# Fitting an antibody to a HicB-like antitoxin

How does a binder grip a surface that is partly greasy and partly acidic? This site on a bacterial HicB-like antitoxin domain combines a strand, nonpolar side chains and a helix rich in carboxylates. Covering the nonpolar parts risks stripping water from polar groups that then need new partners.

The target sequence is: MRTIVIVIERAGKNYSAYAPELPGCIATGSTAAEAEANMRKAVELHLEGMAEDGILTDKTSEVMIRRINVAAR

The starting antibody Fv is: VH: QVQLVQSGGEVKKPGASVKVSCKASGYSFISLIISWVRQAPGQGLEWMGWIDAYNGRTNYEQKFQGRVTMTTDTSTGTAYMELRSLTSDDTAVYYCARTGQFVISSNGRYSTFVWGQGTTVTVSS VL: DIQLTQSPDSLAVSLGERATINCKSSQSLYFSSYKVNRLAWYQQKPGQPPKLLIYWASTRDSGVPDRFSGSGSGTDFTLTISSLQAEDVAVYYCQQYTQNTETFGGGTKVDIK

A model of the two together, with the target as the first chain:
Amino acid sequence: MRTIVIVIERAGKNYSAYAPELPGCIATGSTAAEAEANMRKAVELHLEGMAEDGILTDKTSEVMIRRINVAAR
Amino acid sequence: QVQLVQSGGEVKKPGASVKVSCKASGYSFISLIISWVRQAPGQGLEWMGWIDAYNGRTNYEQKFQGRVTMTTDTSTGTAYMELRSLTSDDTAVYYCARTGQFVISSNGRYSTFVWGQGTTVTVSS
Amino acid sequence: DIQLTQSPDSLAVSLGERATINCKSSQSLYFSSYKVNRLAWYQQKPGQPPKLLIYWASTRDSGVPDRFSGSGSGTDFTLTISSLQAEDVAVYYCQQYTQNTETFGGGTKVDIK
């Protein structure tokens, strides 16, 4: 099992998803939930593809997500 | 909607270096893997390598290993290709491209292919 | 490294007739994870960047006329122009695109006979 960070953002009328750890792994959806579901499929396929191409490593990602509160001007 | 816009043509002398830029623009975030492909006059397309913009990893075609450096500036969404020790054999149009980008969407599966407009590099004495 | 060999190097075809271009890969391009062949076809006219015609060996890109079709699997692939038009005079390239590398065929020049 692997933990992969994904980002979902509004893209016009749709939602777009990507993974900072997996460049080229992209999904879209008409809702954020749909984009997330499609992104799960995309990540699984992308990792299988990297294994098939012989470029998948066991190295664990060091990507971290934090929310911070800041003063805005 | 994604576009790749390259820097203008350059004329260089043998022994010099050239650095071509490729700026990505558009509404949606698209993969940060950028390939560089060149085409000498009257010749076919020649893949030079790619760069992963998030982590800076590169994969250079063997012919260019040691002479090429690919970099990115993620704050501007720009990829760069620098080719050193130029000779007349390096006269070509240089393209940046994102080819074969697999996408899963509500409407099914597809791949996207985006090419820059090309940058002509002329190497002459 | 995956090598792509296109044949023929050049081809002259009468208007309205069929043009056939072959691309052979040194290794299978079938990607079992996605169940597709990672082979694309491009058209290139003088002074222009390559224009995508076909991806996944047989899927036409949006806006590409129906007369262009791709077929084949594994190592042997074909681009067919069913009824050659004047605007189809160009050089055609096949491309493989794994997640690791990319390779182009040597090109096939198509002319009107």

All structures and effects on binding here come from computation, not experiment. Numbering runs sequentially along each chain. Antibody residues are marked heavy or light, and all others belong to the target. Each mutant is compared with the parent sequence, the best design so far.

## Heavy R109->D and light S33->T

Heavy R109 in CDR-H3 grazes L45, while light S33 in CDR-L1 rests on E48 and hydrogen-bonds to E52. Is this mutant at least as good as the parent sequence?

Yes, it is predicted to match it, and the parent sequence stays. Heavy D109 only brushes K41. Light T33 gives up E52 but bonds to E48 and touches L45, perhaps an even trade.

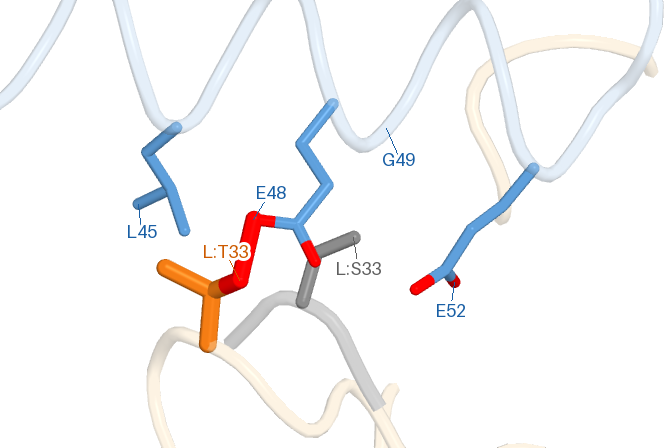
Light S33->T beside L45, E48, G49 and E52, with the old side chain gray, the new one orange and target residues blue. The close-ups each come from a single predicted structure, whose polar contacts are dashed; the text counts only contacts that most of the models share.

## Heavy I33->Y and light Q99->R

Heavy I33 in CDR-H1 lies against P23, and light Q99 in CDR-L3 hydrogen-bonds to M50 and D53. Do these mutations leave binding intact?

Yes, and predicted binding improves, so both are carried forward. Heavy Y33 still meets P23, while light R99 bonds to H46 and leans on I55. An aromatic ring suits proline and a positive charge suits an acidic neighborhood, so either could be responsible.

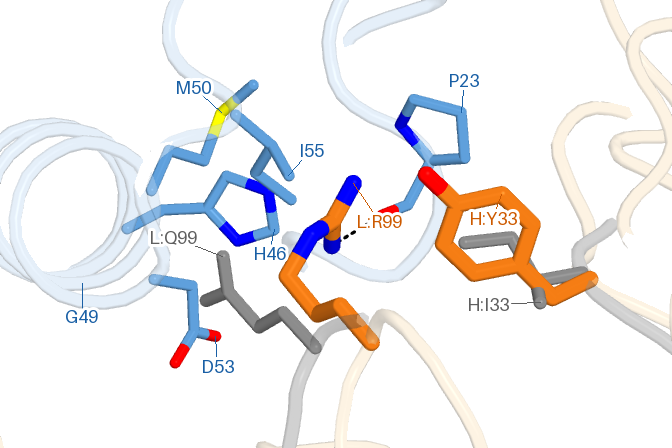
Heavy I33->Y and light Q99->R near P23, H46, M50, D53 and I55.

## Heavy I104->Y and light S33->K

Heavy I104 in CDR-H3 pairs its backbone with I26 and T28, and its side chain meets N38, K41 and A42. Light S33 bonds to E48 and E52. Does this pair make the antibody stick better?

No, predicted binding is far worse, with no reliable bound structure. Both replacements are larger, so crowding is plausible at either position.

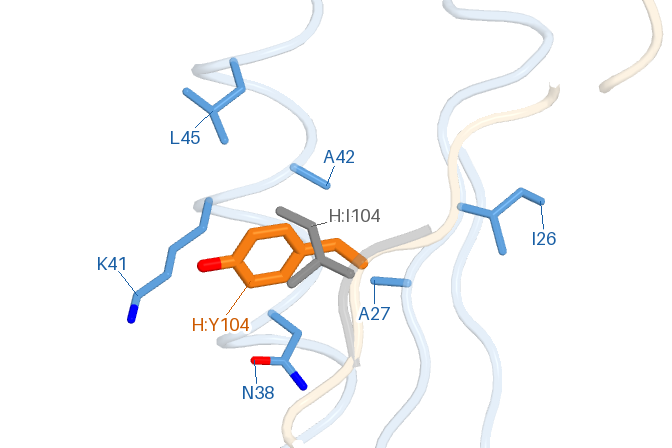
Heavy I104->Y among I26, N38, K41, A42 and L45.

## Heavy I104->V and heavy S106->D

Heavy I104 sits between the target's strand and helix, and nearby heavy S106 hydrogen-bonds to E34 and N38. Where does this mutant land relative to the parent sequence?

Above it in the prediction, and it becomes the new parent sequence. Heavy V104 keeps the backbone pairing and touches N38 and A42. Heavy D106 contacts G29 and bonds to S30 and N38, which may outweigh repulsion from neighboring E34. The two contributions cannot be separated.

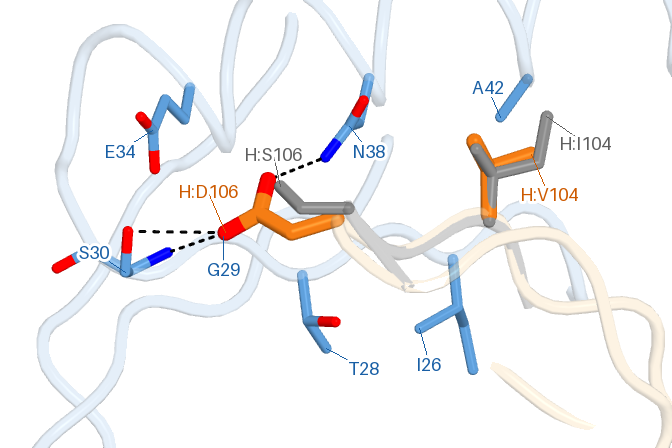
Heavy I104->V and S106->D with I26, T28, S30, E34, N38 and A42.

## Heavy L32->I and heavy S105->T

Heavy L32 only skims P23, as heavy S105 does T28 and N38. What do these conservative mutations do to affinity?

Predicted affinity decreases. Heavy I32 has no lasting contact, heavy T105 stays marginal, and light R99 leaves I55. Both new side chains branch close to the backbone and might alter loop shape, but the contacts explain little.

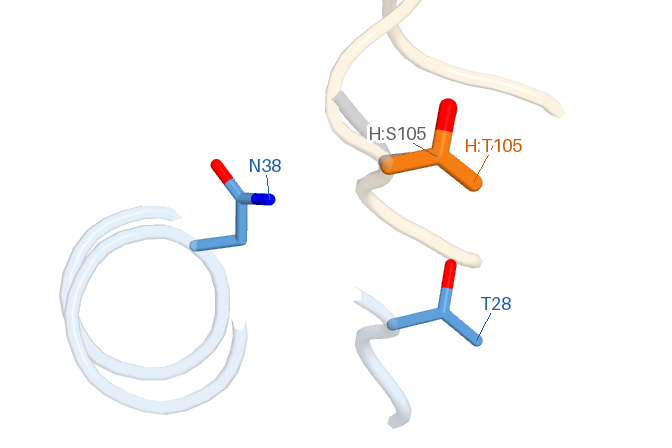
Heavy S105->T next to T28 and N38.

## Heavy Y27->F and light Y30->H

These CDR-H1 and CDR-L1 tyrosines make glancing contact with I26 and E52, respectively. Can the mutant hold its own against the parent sequence?

No, it is predicted to fall short. Heavy F27 settles against I26, but light H30 has no stable contact and light S33 loses its bond to the E48 backbone. Light Y30 may help position its loop.

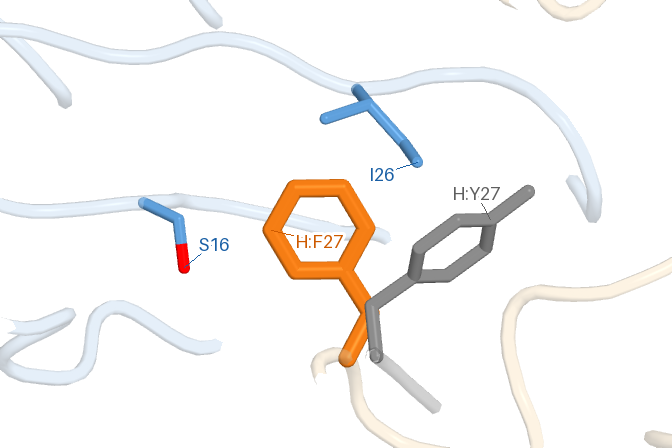
Heavy Y27->F with S16 and I26.

## Heavy I30->V and heavy D106->G

Heavy I30 grazes Y18 and P23, while heavy D106 bonds to S30 and N38. Does binding survive shortening both?

No, it is predicted to suffer badly, and no dependable complex emerges. Glycine removes the side-chain hydrogen bonds and loosens the backbone, making it the likelier culprit.

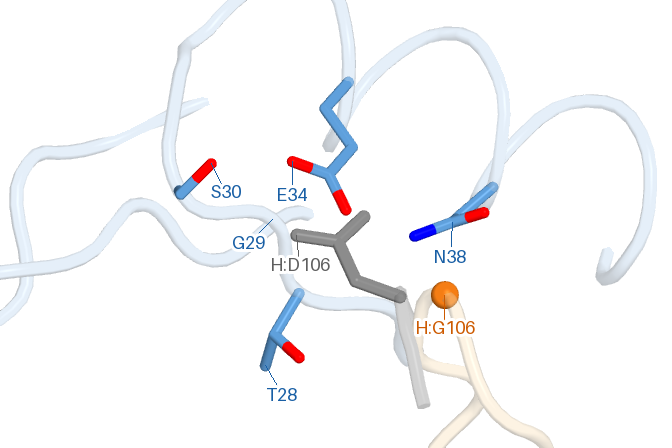
Heavy D106->G beside G29, S30, E34 and N38.

## Heavy S105->I and light S33->H

Heavy S105 makes scant contact with T28 and N38, while light S33 bonds to E48 and E52. Would larger side chains tighten the grip?

No, computed binding is much weaker and the antibody's placement is uncertain. Isoleucine may distort CDR-H3 beside its backbone pairing, or histidine may not fit against the helix.

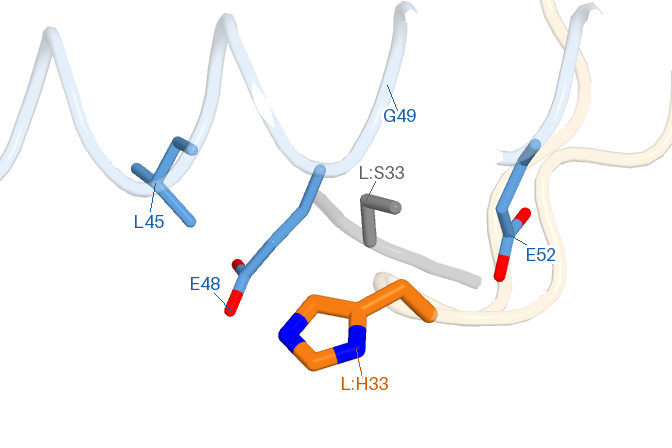
Light S33->H facing L45, E48, G49 and E52.

## Light S32->F and light R99->K

Light S32 bonds to E52 through both backbone and side chain, and light R99 now touches only I55. How does this mutant compare with the parent sequence?

It is predicted to be on par, so the parent sequence is kept. Light F32 retains the backbone bond and lies against E52, perhaps making up for the missing hydroxyl. Light K99 finds no regular partner, suggesting that the I55 contact is dispensable.

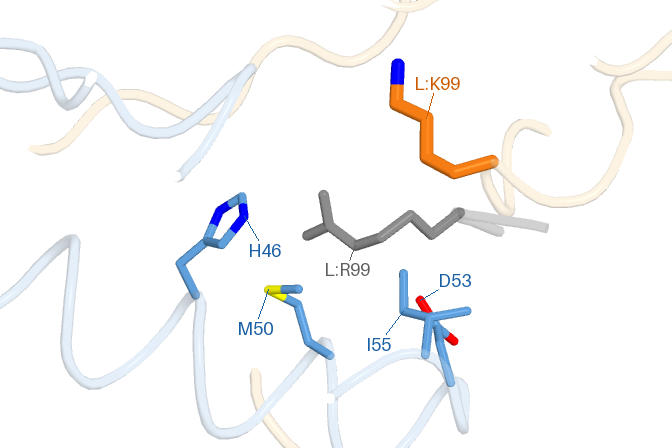
Light R99->K near H46, M50, D53 and I55.

## Heavy S31->A and heavy S105->R

Heavy S31 in CDR-H1 touches Y18 and pairs its backbone with G24, while heavy S105 just reaches T28 and N38. How does affinity respond?

Predicted affinity drops sharply, with no credible binding arrangement. Alanine could in principle keep a backbone bond, so suspicion falls more on the bulky arginine.

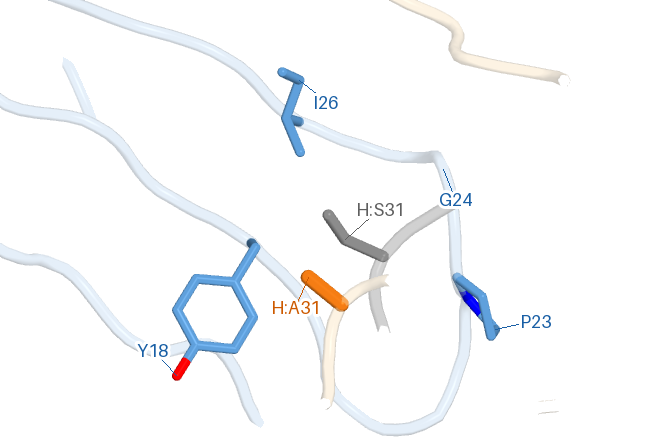
Heavy S31->A with Y18, P23, G24 and I26.

## Light S32->W and light R38->Y

Light S32 bonds to E52, and light R38 in CDR-L1 forms a salt bridge with D53. Does this mutant meet the parent sequence's standard?

No, it is predicted to fall far short. Light W32 meets E52 much as phenylalanine did, but light Y38 offers D53 no replacement bond, and contacts with E48, G49 and I55 slip. Leaving D53 without a positive partner is a likely cost, though tryptophan's bulk may contribute.

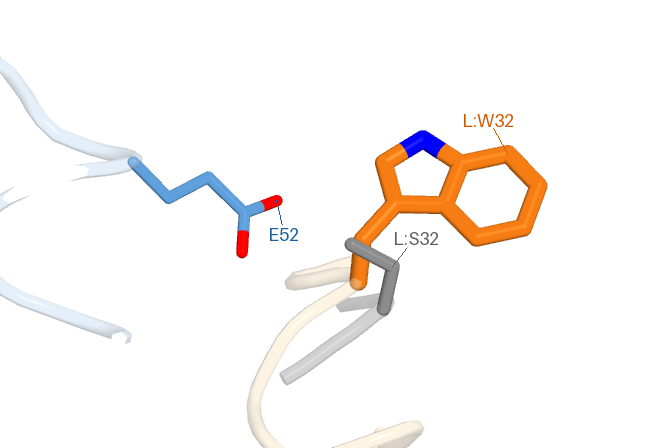
Light S32->W against E52.

## Heavy Q101->Y and light S33->R

Heavy Q101 in CDR-H3 lies on G24 and I26, and light S33 bonds to E48 and E52. Is binding preserved?

No, it is severely impaired in the prediction, which yields no trustworthy complex. Arginine complements glutamate in charge but may lack room here. The tyrosine could also crowd G24.

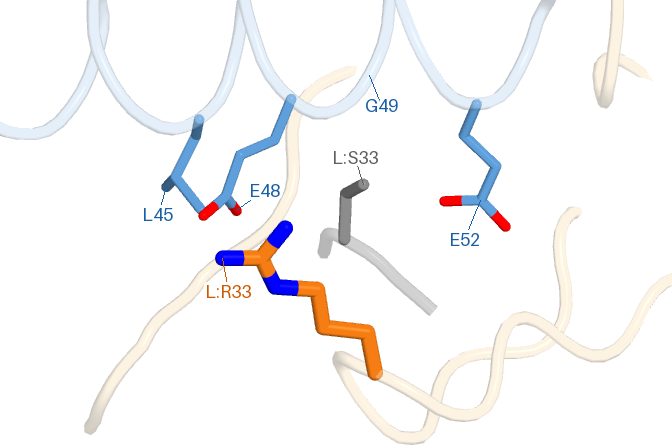
Light S33->R laid onto the parent sequence's pose, with L45, E48, G49 and E52.

## Light Y30->R and light Y34->F

Light Y30 brushes E52, and light Y34 in CDR-L1 rests on L45. Does exchanging these tyrosines strengthen binding?

No, modelled binding is far worse. The replacements make similar contacts, but light S32 and S33 each lose a bond to E52, and light S33 shifts its E48 bond from backbone to side chain. One or both tyrosines probably hold the loop in place.

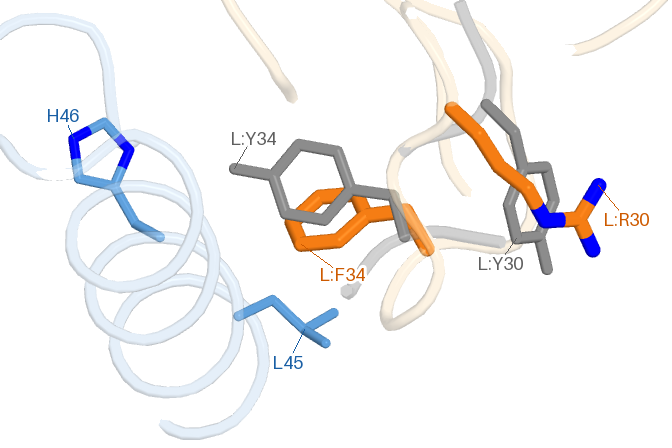
Light Y34->F and Y30->R, with L45 and H46.

## Heavy V103->P and light S33->R

Heavy V103 in CDR-H3 covers I26, while light S33 sits against E48 and E52. Where does this pair place the mutant?

Far below the parent sequence in the prediction, without a settled binding mode. Proline may bend the backbone beside the pairing made by heavy V104. Every mutant with a large residue at light 33 has fared this way, though each carries a second mutation.

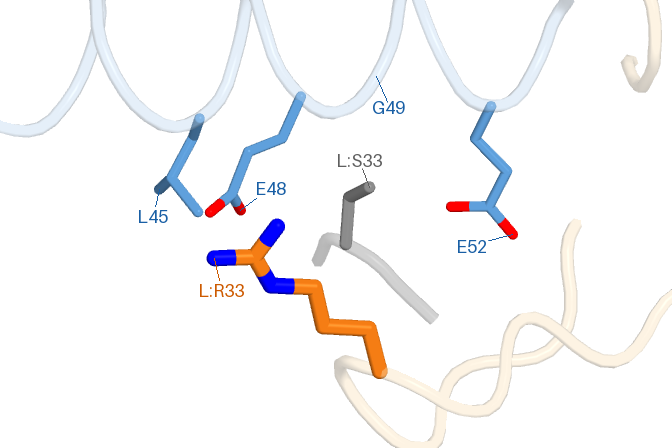
Light S33->R laid onto the parent sequence's pose beside L45, E48, G49 and E52.

## Light F31->K and light S32->R

Light F31 spreads over G49, E52 and D53, and light S32 bonds to E52. What is the effect on affinity?

Predicted affinity increases, and both mutations enter the parent sequence. Light K31 bonds to the G49 backbone and takes over the D53 salt bridge from light R38. Light R32 keeps the backbone bond to E52 and lies along it. Added positive charge probably suits this acidic patch, although neither mutation is tested alone.

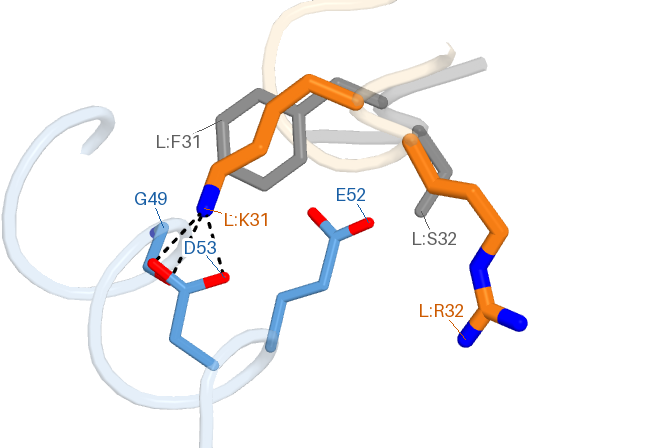
Light F31->K and S32->R with G49, E52 and D53.

## Heavy F102->S and heavy D106->Q

Heavy F102 in CDR-H3 presses on L45, and heavy D106 bonds to S30 and N38. Is this mutant a match for the parent sequence?

No, it is predicted to be much worse, with no convincing bound structure. Serine gives up nonpolar cover for L45, and glutamine may be too long to reproduce the aspartate's bonds.

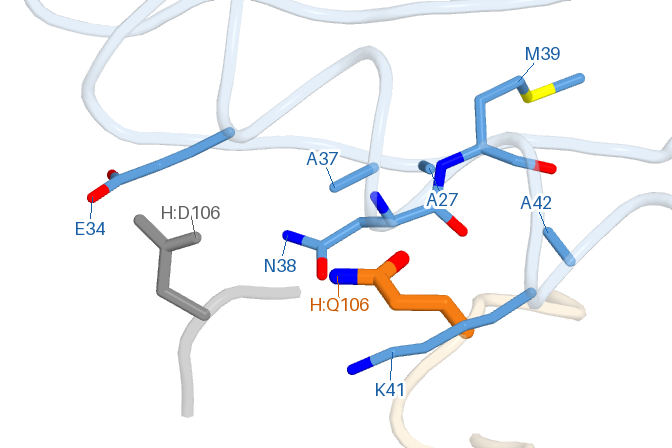
Heavy D106->Q laid onto the parent sequence's pose, near A27, E34, N38 and K41.

## Heavy S105->D and light Y34->Q

Heavy S105 skims T28 and N38, while light Y34 lies on L45. Does binding hold up?

No, predicted binding weakens greatly. Heavy D105 remains marginal. Light Q34 trades packing on L45 for a bond to its backbone, while light K31 leaves G49 and heavy D106 leaves G29. Either mutation may unsettle its loop.

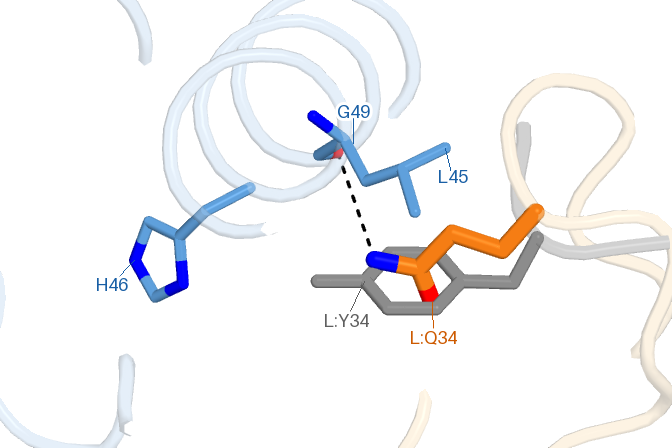
Light Y34->Q beside L45, H46 and G49.

## The resulting design

The best design carries heavy I33->Y, I104->V and S106->D with light F31->K, S32->R and Q99->R. It is predicted to bind far better than the start, with moderate confidence in the modelled interface. Heavy Y33 and light R99 no longer show clear contacts.

Its sequence is: VH: QVQLVQSGGEVKKPGASVKVSCKASGYSFISLYISWVRQAPGQGLEWMGWIDAYNGRTNYEQKFQGRVTMTTDTSTGTAYMELRSLTSDDTAVYYCARTGQFVVSDNGRYSTFVWGQGTTVTVSS VL: DIQLTQSPDSLAVSLGERATINCKSSQSLYKRSYKVNRLAWYQQKPGQPPKLLIYWASTRDSGVPDRFSGSGSGTDFTLTISSLQAEDVAVYYCQQYTRNTETFGGGTKVDIK

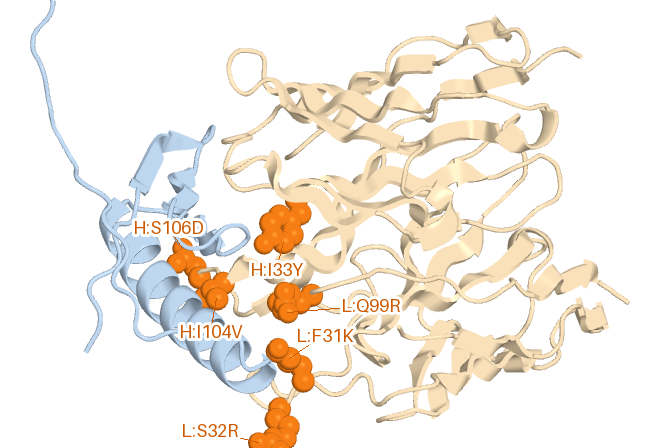
The final complex, with the target pale blue, the antibody pale orange and the mutated side chains as orange spheres.

## What this target wants from a binder

The predictions favor a CDR-H3 that pairs its backbone with I26 and T28 through a compact nonpolar residue at heavy 104. Around it, heavy Q101 and V103 cover I26, heavy F102 covers L45, and a short polar residue at heavy 106, preferably aspartate, bonds to S30 and N38. Heavy S31 and its CDR-H1 neighbors meet Y18 and G24, while heavy D52 and Y54 rest on P23.

On the acidic helix, they favor positive side chains at light 31 and 32, with a salt-bridge partner for D53. Light 33 appears to need a small hydroxyl-bearing residue, and the tyrosines at light 30 and 34 are best retained.

The predictions argue against bulk at light 33 or heavy 104, proline at heavy 103, and glycine or glutamine at heavy 106. Every mutant replacing heavy S105 also does worse, so slight contact is no guarantee that a position is free to change. Because mutations come in pairs, each single-position lesson remains an inference.